Engineer: What is the target, and where is its site?

Analyst: It is a DUF6884 domain-containing protein from unclassified Theionarchaea, possibly just one domain of it. The site consists mostly of loops carrying both charged and aromatic side chains. All structures and binding effects here are computed, not measured.

Engineer: The target sequence is: MVKDMSQYLLIIGCSQKKDPSQTLMKALNRYNGVNFKVIKKFKRERKLPENLDIVIISAKYGFLKLDEYIDDYDLRMTKKRAQELHPAILNELEELISNNTYKEIFINLGKDYLPAIEGFEKYVTCPVLYAQGRIGEKLRDMKKWIIRISLFSENQKTLTDLVLQNSG

The starting design, a 64-residue minibinder, is: NEAEEQAKAEYERDVALARAVQRFLKKQAKAGIITEEQAEAILQALLQILKERKEERERRLAQQ

Here is the predicted structure of the unmutated complex.
Amino acid sequence: MVKDMSQYLLIIGCSQKKDPSQTLMKALNRYNGVNFKVIKKFKRERKLPENLDIVIISAKYGFLKLDEYIDDYDLRMTKKRAQELHPAILNELEELISNNTYKEIFINLGKDYLPAIEGFEKYVTCPVLYAQGRIGEKLRDMKKWIIRISLFSENQKTLTDLVLQNSG
Amino acid sequence: NEAEEQAKAEYERDVALARAVQRFLKKQAKAGIITEEQAEAILQALLQILKERKEERERRLAQQ
Repeated sequence: MVKDMSQYLLIIGCSQKKDPSQTLMKALNRYNGVNFKVIKKFKRERKLPENLDIVIISAKYGFLKLDEYIDDYDLRMTKKRAQELHPAILNELEELISNNTYKEIFINLGKDYLPAIEGFEKYVTCPVLYAQGRIGEKLRDMKKWIIRISLFSENQKTLTDLVLQNSG
Repeated sequence: NEAEEQAKAEYERDVALARAVQRFLKKQAKAGIITEEQAEAILQALLQILKERKEERERRLAQQ
């Protein structure tokens, strides 16, 4: 029953660029935008931290996890659509955050997505960081953040190993 | 047309079913009732059935 608790949360937007090859695919594989290419690379190289939760804000489905199966759909996010999704997304975020004690949350969303999460910070007791700038700058911010939390996760694991070794 | 609208509605119901079943299987695996491997195998069997249903709908529309 006891599993590693997630300590970090990344929220990203979906992408218009999609892999059309199968009727239903996991969201991580369906979306082909630059954020997803980066996450897939981290995962292939086994550099994606085990204590990191990743949530996708989908124009069609709202709150998605990476492993959820979705169809190939054509719906662009707009501020109006983000507002329509907001109540459901906020409920999902409240539940997620109440079940996890996050140390830090990173938001990598374009401006049309932001209404979907408006007000979620009232549920949070940790720092919330927003990627800044244009898409390339936001991508670099996200990469740096993932690398930084990977280092923290490895340092924590090393300390745990030392405690168990010395407890013996 | 009505045939295309009906096929789209069936497709959307199939997608919703797959997503609901996936959520259910994840809860059963988290509770220890089934393994993660069993949950994935069951889901893949469902996805294959829905693929066959989609292909049948496409054949029906092609004969319109």

How do they meet?

Analyst: The binder's first helix lies along target Y61 and D67 through D71. Its second helix touches target T23, L24 and Y69.

Engineer: Taking that design as the parent sequence, what does Y11H/E58N do to complex formation?

Analyst: Complex formation is predicted to be favoured. Binder Y11 rests against target T23 and D71, whereas histidine hydrogen-bonds to D71, plausibly suiting that carboxylate better. Position 58 makes no steady contact either way, while binder R23 gains bonds to the target's F63 backbone and E92. Neither substitution can be credited alone, and both enter the parent sequence.

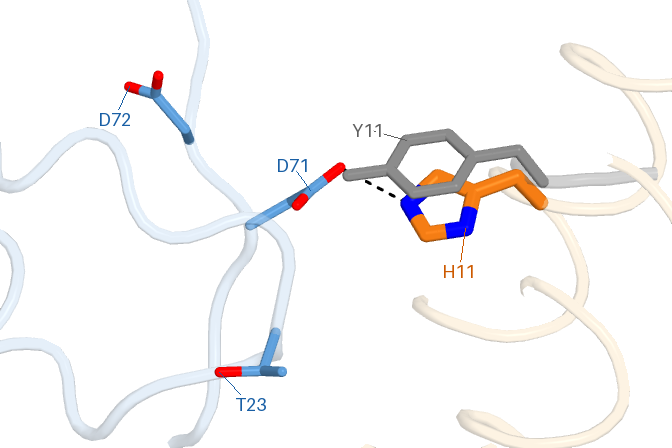
Y11H near target T23, D71 and D72, with the old side chain gray, the new one orange and target residues blue. Each close-up shows one of several predicted models, with close polar atoms joined by dashes; the text goes by what most predictions agree on, which may be fewer bonds.

Engineer: Is H11F/R19L a poorer binder than the new parent sequence?

Analyst: Yes, it is predicted to be far poorer. Phenylalanine cannot hydrogen-bond to target D71 and only grazes it. Leucine still lies against target Y61 and E68 but lacks arginine's salt bridge to E68. These acidic partners appear to need more than hydrophobic contact.

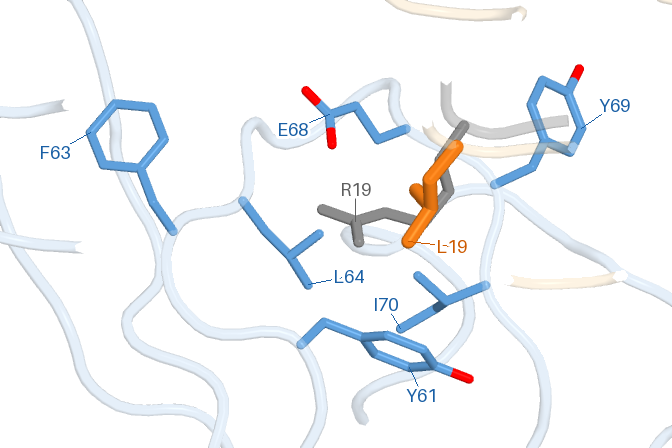
R19L among target Y61, F63, L64, E68, Y69 and I70.

Engineer: How does E12Q/L43Y affect the bound state?

Analyst: It is greatly destabilised in the prediction. In the parent sequence, binder E12 pairs with target K60, and binder L43 sits against target Y69. The variant has no reliable placement, so lost charge and added bulk are only possible causes.

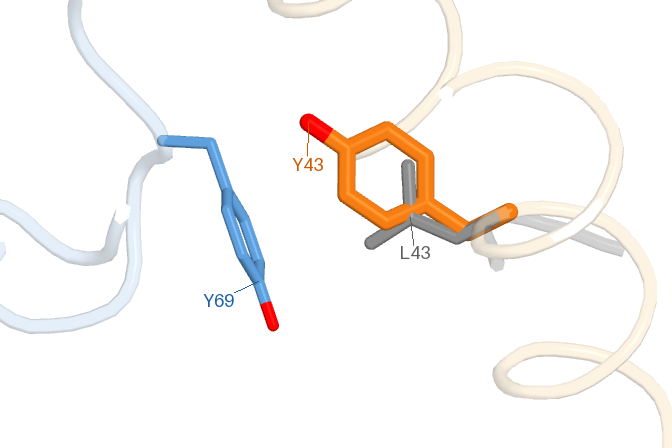
L43Y beside target Y69.

Engineer: What is the outlook for complex formation with H11N/A18F?

Analyst: It is predicted to be essentially unaffected. Asparagine gives up the bond to target D71, but phenylalanine reaches target Y69 and presses on L24, which alanine only brushes. The gain may offset the loss. The parent sequence stays.

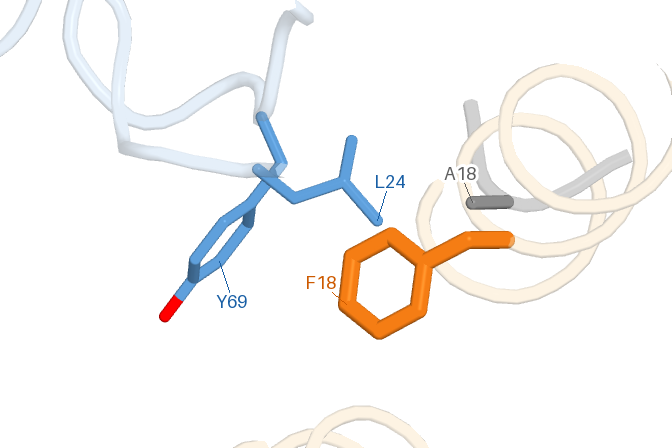
A18F beside target L24 and Y69.

Engineer: Does E12F/R19L bind more poorly?

Analyst: Yes, much more poorly by prediction. Phenylalanine scarcely reaches target K60, and leucine keeps only the contact with target Y61. The salt bridges to K60 and E68 both disappear, probably accounting for the decline.

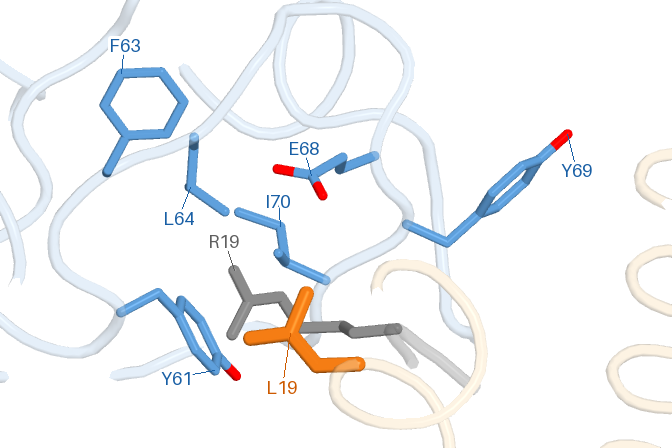
R19L with target Y61, F63, L64, E68, Y69 and I70.

Engineer: How would you characterise the bound state with Q22K/Q44L?

Analyst: It is predicted to be severely destabilised. Binder Q22 hydrogen-bonds to the backbone of target D67 and Y69, and binder Q44 also bonds to Y69. The variant cannot be placed confidently. An amide both donates and accepts hydrogen bonds, while lysine only donates and leucine does neither, which may explain it.

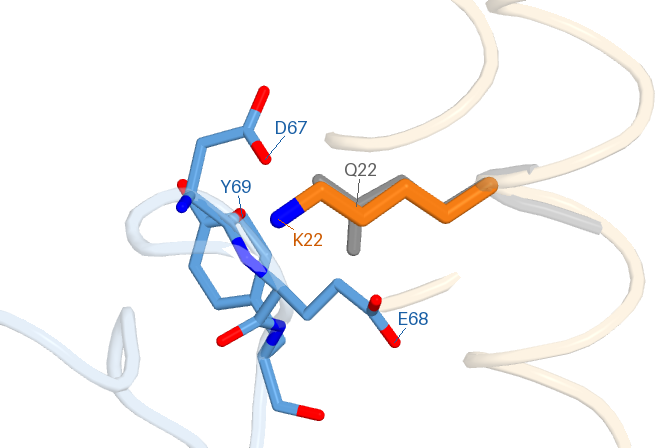
Q22K near target D67, E68 and Y69, with the variant laid onto the earlier design's pose.

Engineer: What happens to complex formation with E12Q alone?

Analyst: It is predicted to be disfavoured. Glutamine keeps glutamate's size, yet the salt bridge to target K60 gives way to no steady contact, so the charge seems to matter. The drop is smaller than with E12Q/L43Y, suggesting that the tyrosine does further harm.

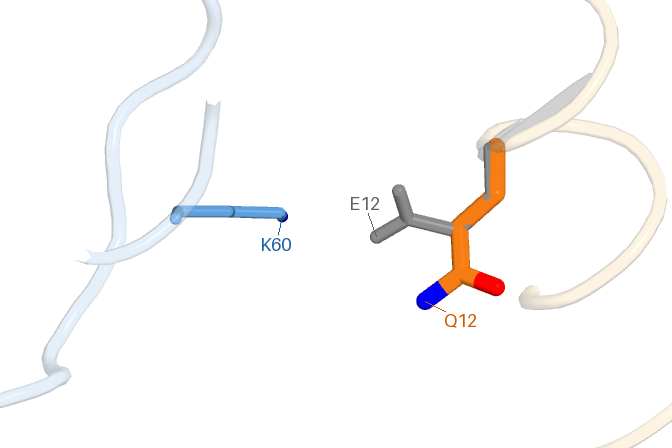
E12Q beside target K60.

Engineer: Is I33V/L43I a poorer binder?

Analyst: No, it is predicted to be a better one. Binder position 33 lies in a loop, without steady target contact before or after. Isoleucine rests on target Y69 as leucine does, while binder R19 gains bonds to the backbone of target Y61 and F63. A subtle repacking is possible, though the contacts do not show which substitution helps. Both join the parent sequence.

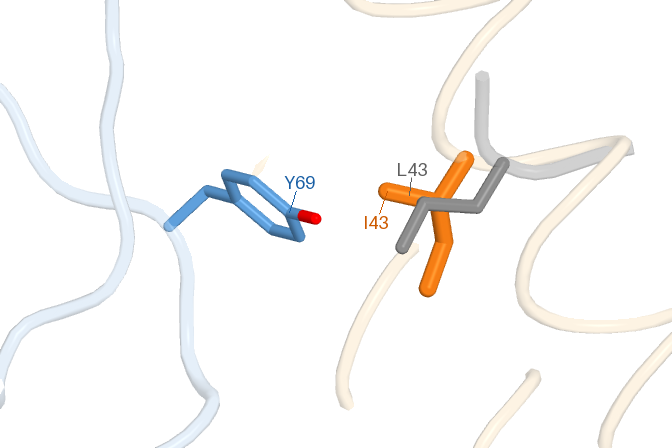
L43I beside target Y69.

Engineer: What is the impact of R19K/K26R on the bound state?

Analyst: The modelled bound state is destabilised. Lysine at 19 still touches target Y61 but loses the backbone bonds and the E68 salt bridge. Arginine at 26 keeps the bridge to target D67 and adds a backbone bond, apparently without compensating. Position 19 seems to need arginine's reach and multiple hydrogen-bond donors as well as its charge.

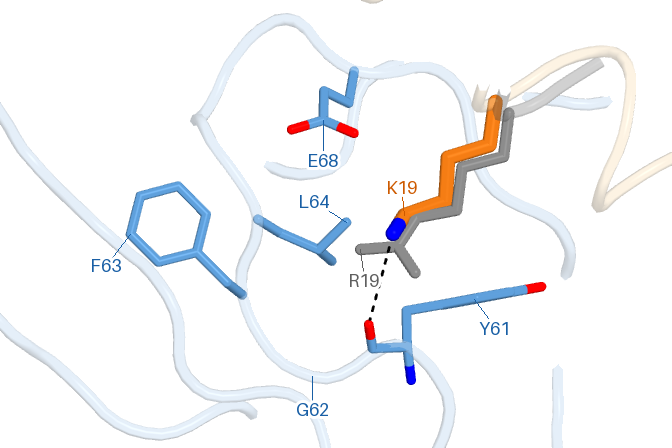
R19K among target Y61, G62, F63, L64 and E68.

Engineer: How does complex formation respond to K26D/E37A?

Analyst: It is predicted to be about unchanged. Aspartate replaces the salt bridge to target D67 with a nearby like charge, and position 37 has no steady contact either way. Binder Q22 regains its bond to the D67 backbone, perhaps compensating. The K26 bridge looks dispensable, but the parent sequence is kept.

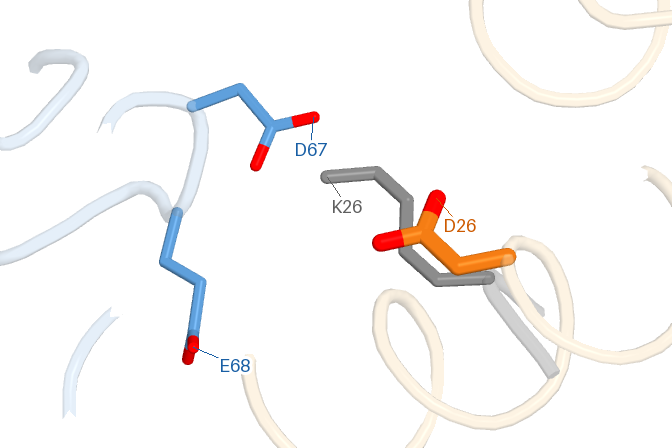
K26D near target D67 and E68.

Engineer: Is A18Q/I43W a weaker binder?

Analyst: Yes, it is expected to be far weaker. Binder A18 skims target L24 and binder I43 lies on target Y69, but the variant finds no dependable pose. Position 18 accommodates phenylalanine in an earlier step, and tyrosine at 43 also accompanies a lost pose, so crowding by tryptophan is the likelier cause.

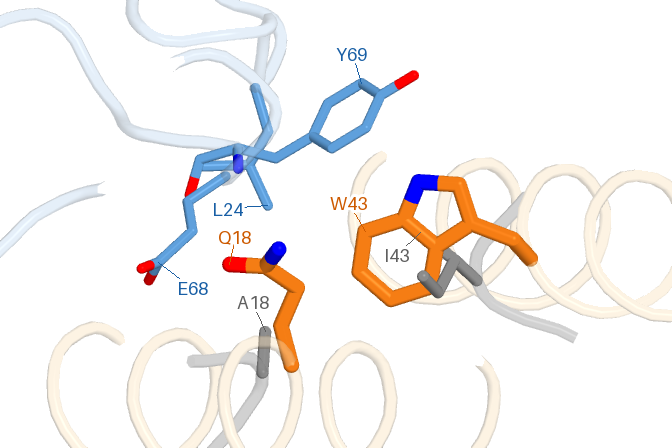
A18Q/I43W near target L24, E68 and Y69.

Engineer: How does the bound state fare with R23K/K26I?

Analyst: It is heavily destabilised in the model. Binder R23 links the target's F63 backbone, E68 and E92, whereas lysine holds only E92. Isoleucine loses the bridge to target D67. Since K26D/E37A is tolerated, losing the arginine probably matters more.

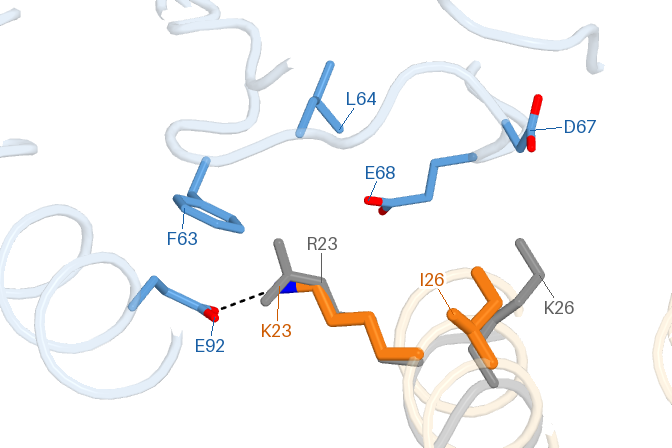
R23K/K26I among target F63, L64, D67, E68 and E92.

Engineer: What would E12L/L50F mean for complex formation?

Analyst: It is predicted to be strongly disfavoured. Leucine at 12 cannot pair with target K60 and hardly touches it. Phenylalanine at 50 loses even the faint contact that leucine has with target L24.

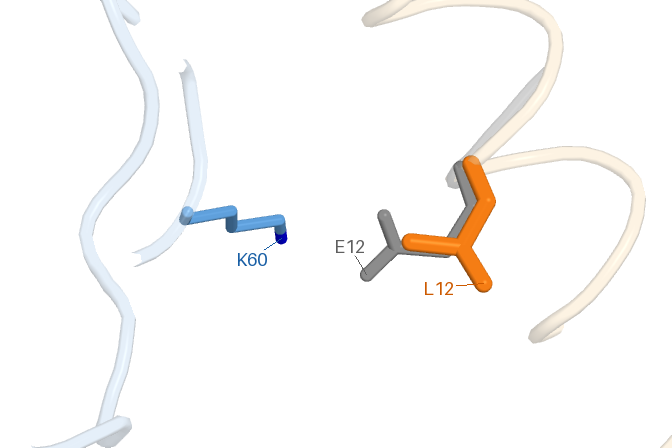
E12L beside target K60.

Engineer: Is E12L/L50A a poorer binder than the parent sequence?

Analyst: Yes, far poorer in the prediction. The bridge to target K60 is again lost, and alanine makes no steady contact. Similar results with large and small residues at 50 point to the shared E12L, although L50 might also support the binder's own fold.

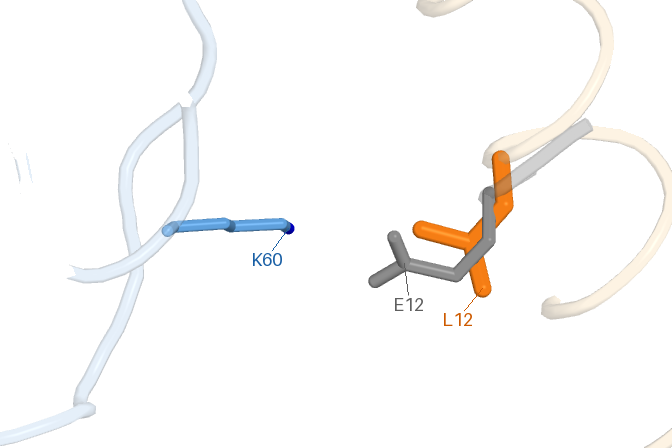
E12L next to target K60.

Engineer: What does K54Q do to the bound state?

Analyst: The bound state is predicted to be stabilised. Binder K54 bonds to the backbone of target Q22, while glutamine nestles against that residue instead. Binder N58 now hydrogen-bonds to target Q22, and binder K51 meets target T23, although binder R19 loses its backbone bonds. The shorter, neutral side chain may let the second helix settle against this loop. K54Q enters the parent sequence.

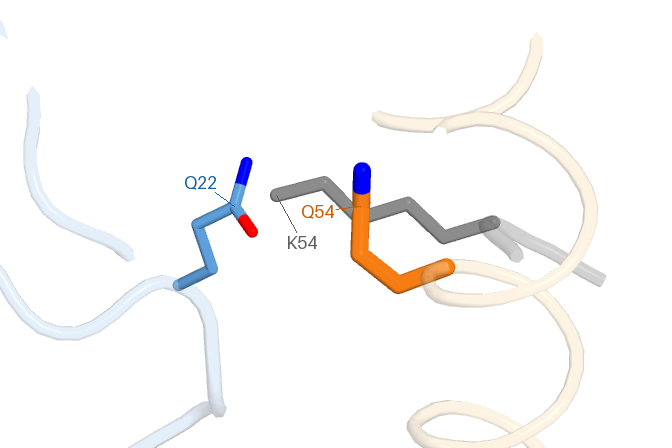
K54Q beside target Q22.

Engineer: How does R23M/K51L affect complex formation?

Analyst: It is predicted to be sharply disfavoured. Methionine retains none of arginine's bonds to target F63, E68 and E92, and leucine only brushes target T23, where lysine rests. This again suggests that binder R23 is important, though neither substitution is isolated.

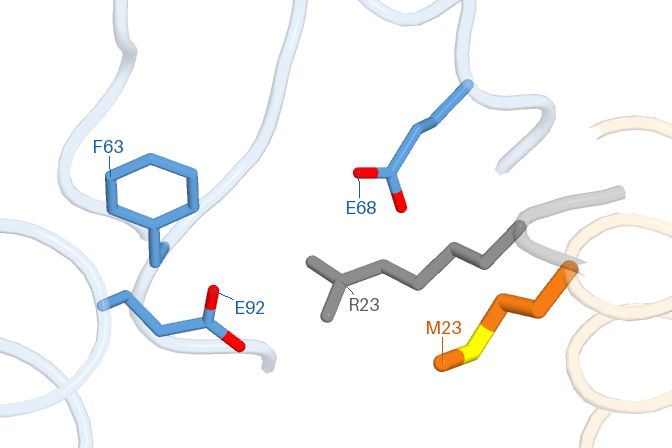
R23M near target F63, E68 and E92.

Engineer: Which design is best overall?

Analyst: The one carrying Y11H/I33V/L43I/K54Q/E58N, which has a confidently modelled interface and is predicted to bind far better than the start. Its sequence is: NEAEEQAKAEHERDVALARAVQRFLKKQAKAGVITEEQAEAIIQALLQILKERQEERNRRLAQQ

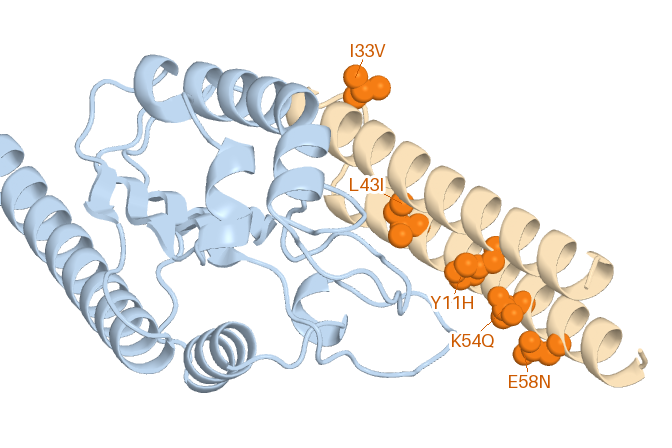
The final complex, with the target pale blue, the binder pale orange and side chains that differ from the start as orange spheres.

Engineer: What does this target want from a binder?

Analyst: The predictions favour a charged, hydrogen-bonding first helix: glutamate at 12 for target K60, arginine at 19 for Y61 and E68, and arginine at 23 for the F63 backbone, E68 and E92. Histidine at 11 suits target D71, though it is not indispensable, and position 26 seems more forgiving.

Around target Y69, they favour glutamines at binder 22 and 44, with aliphatic side chains such as I43 and L47. Target Q22 is well served by glutamine at binder 54, with N58 alongside.

They argue against neutralising E12, replacing either arginine with lysine or a hydrophobic residue, changing both glutamines around target Y69, or putting a large aromatic at 43. Most of these preferences are inferred from paired substitutions, and only those for E12 and Q54 rest on single changes.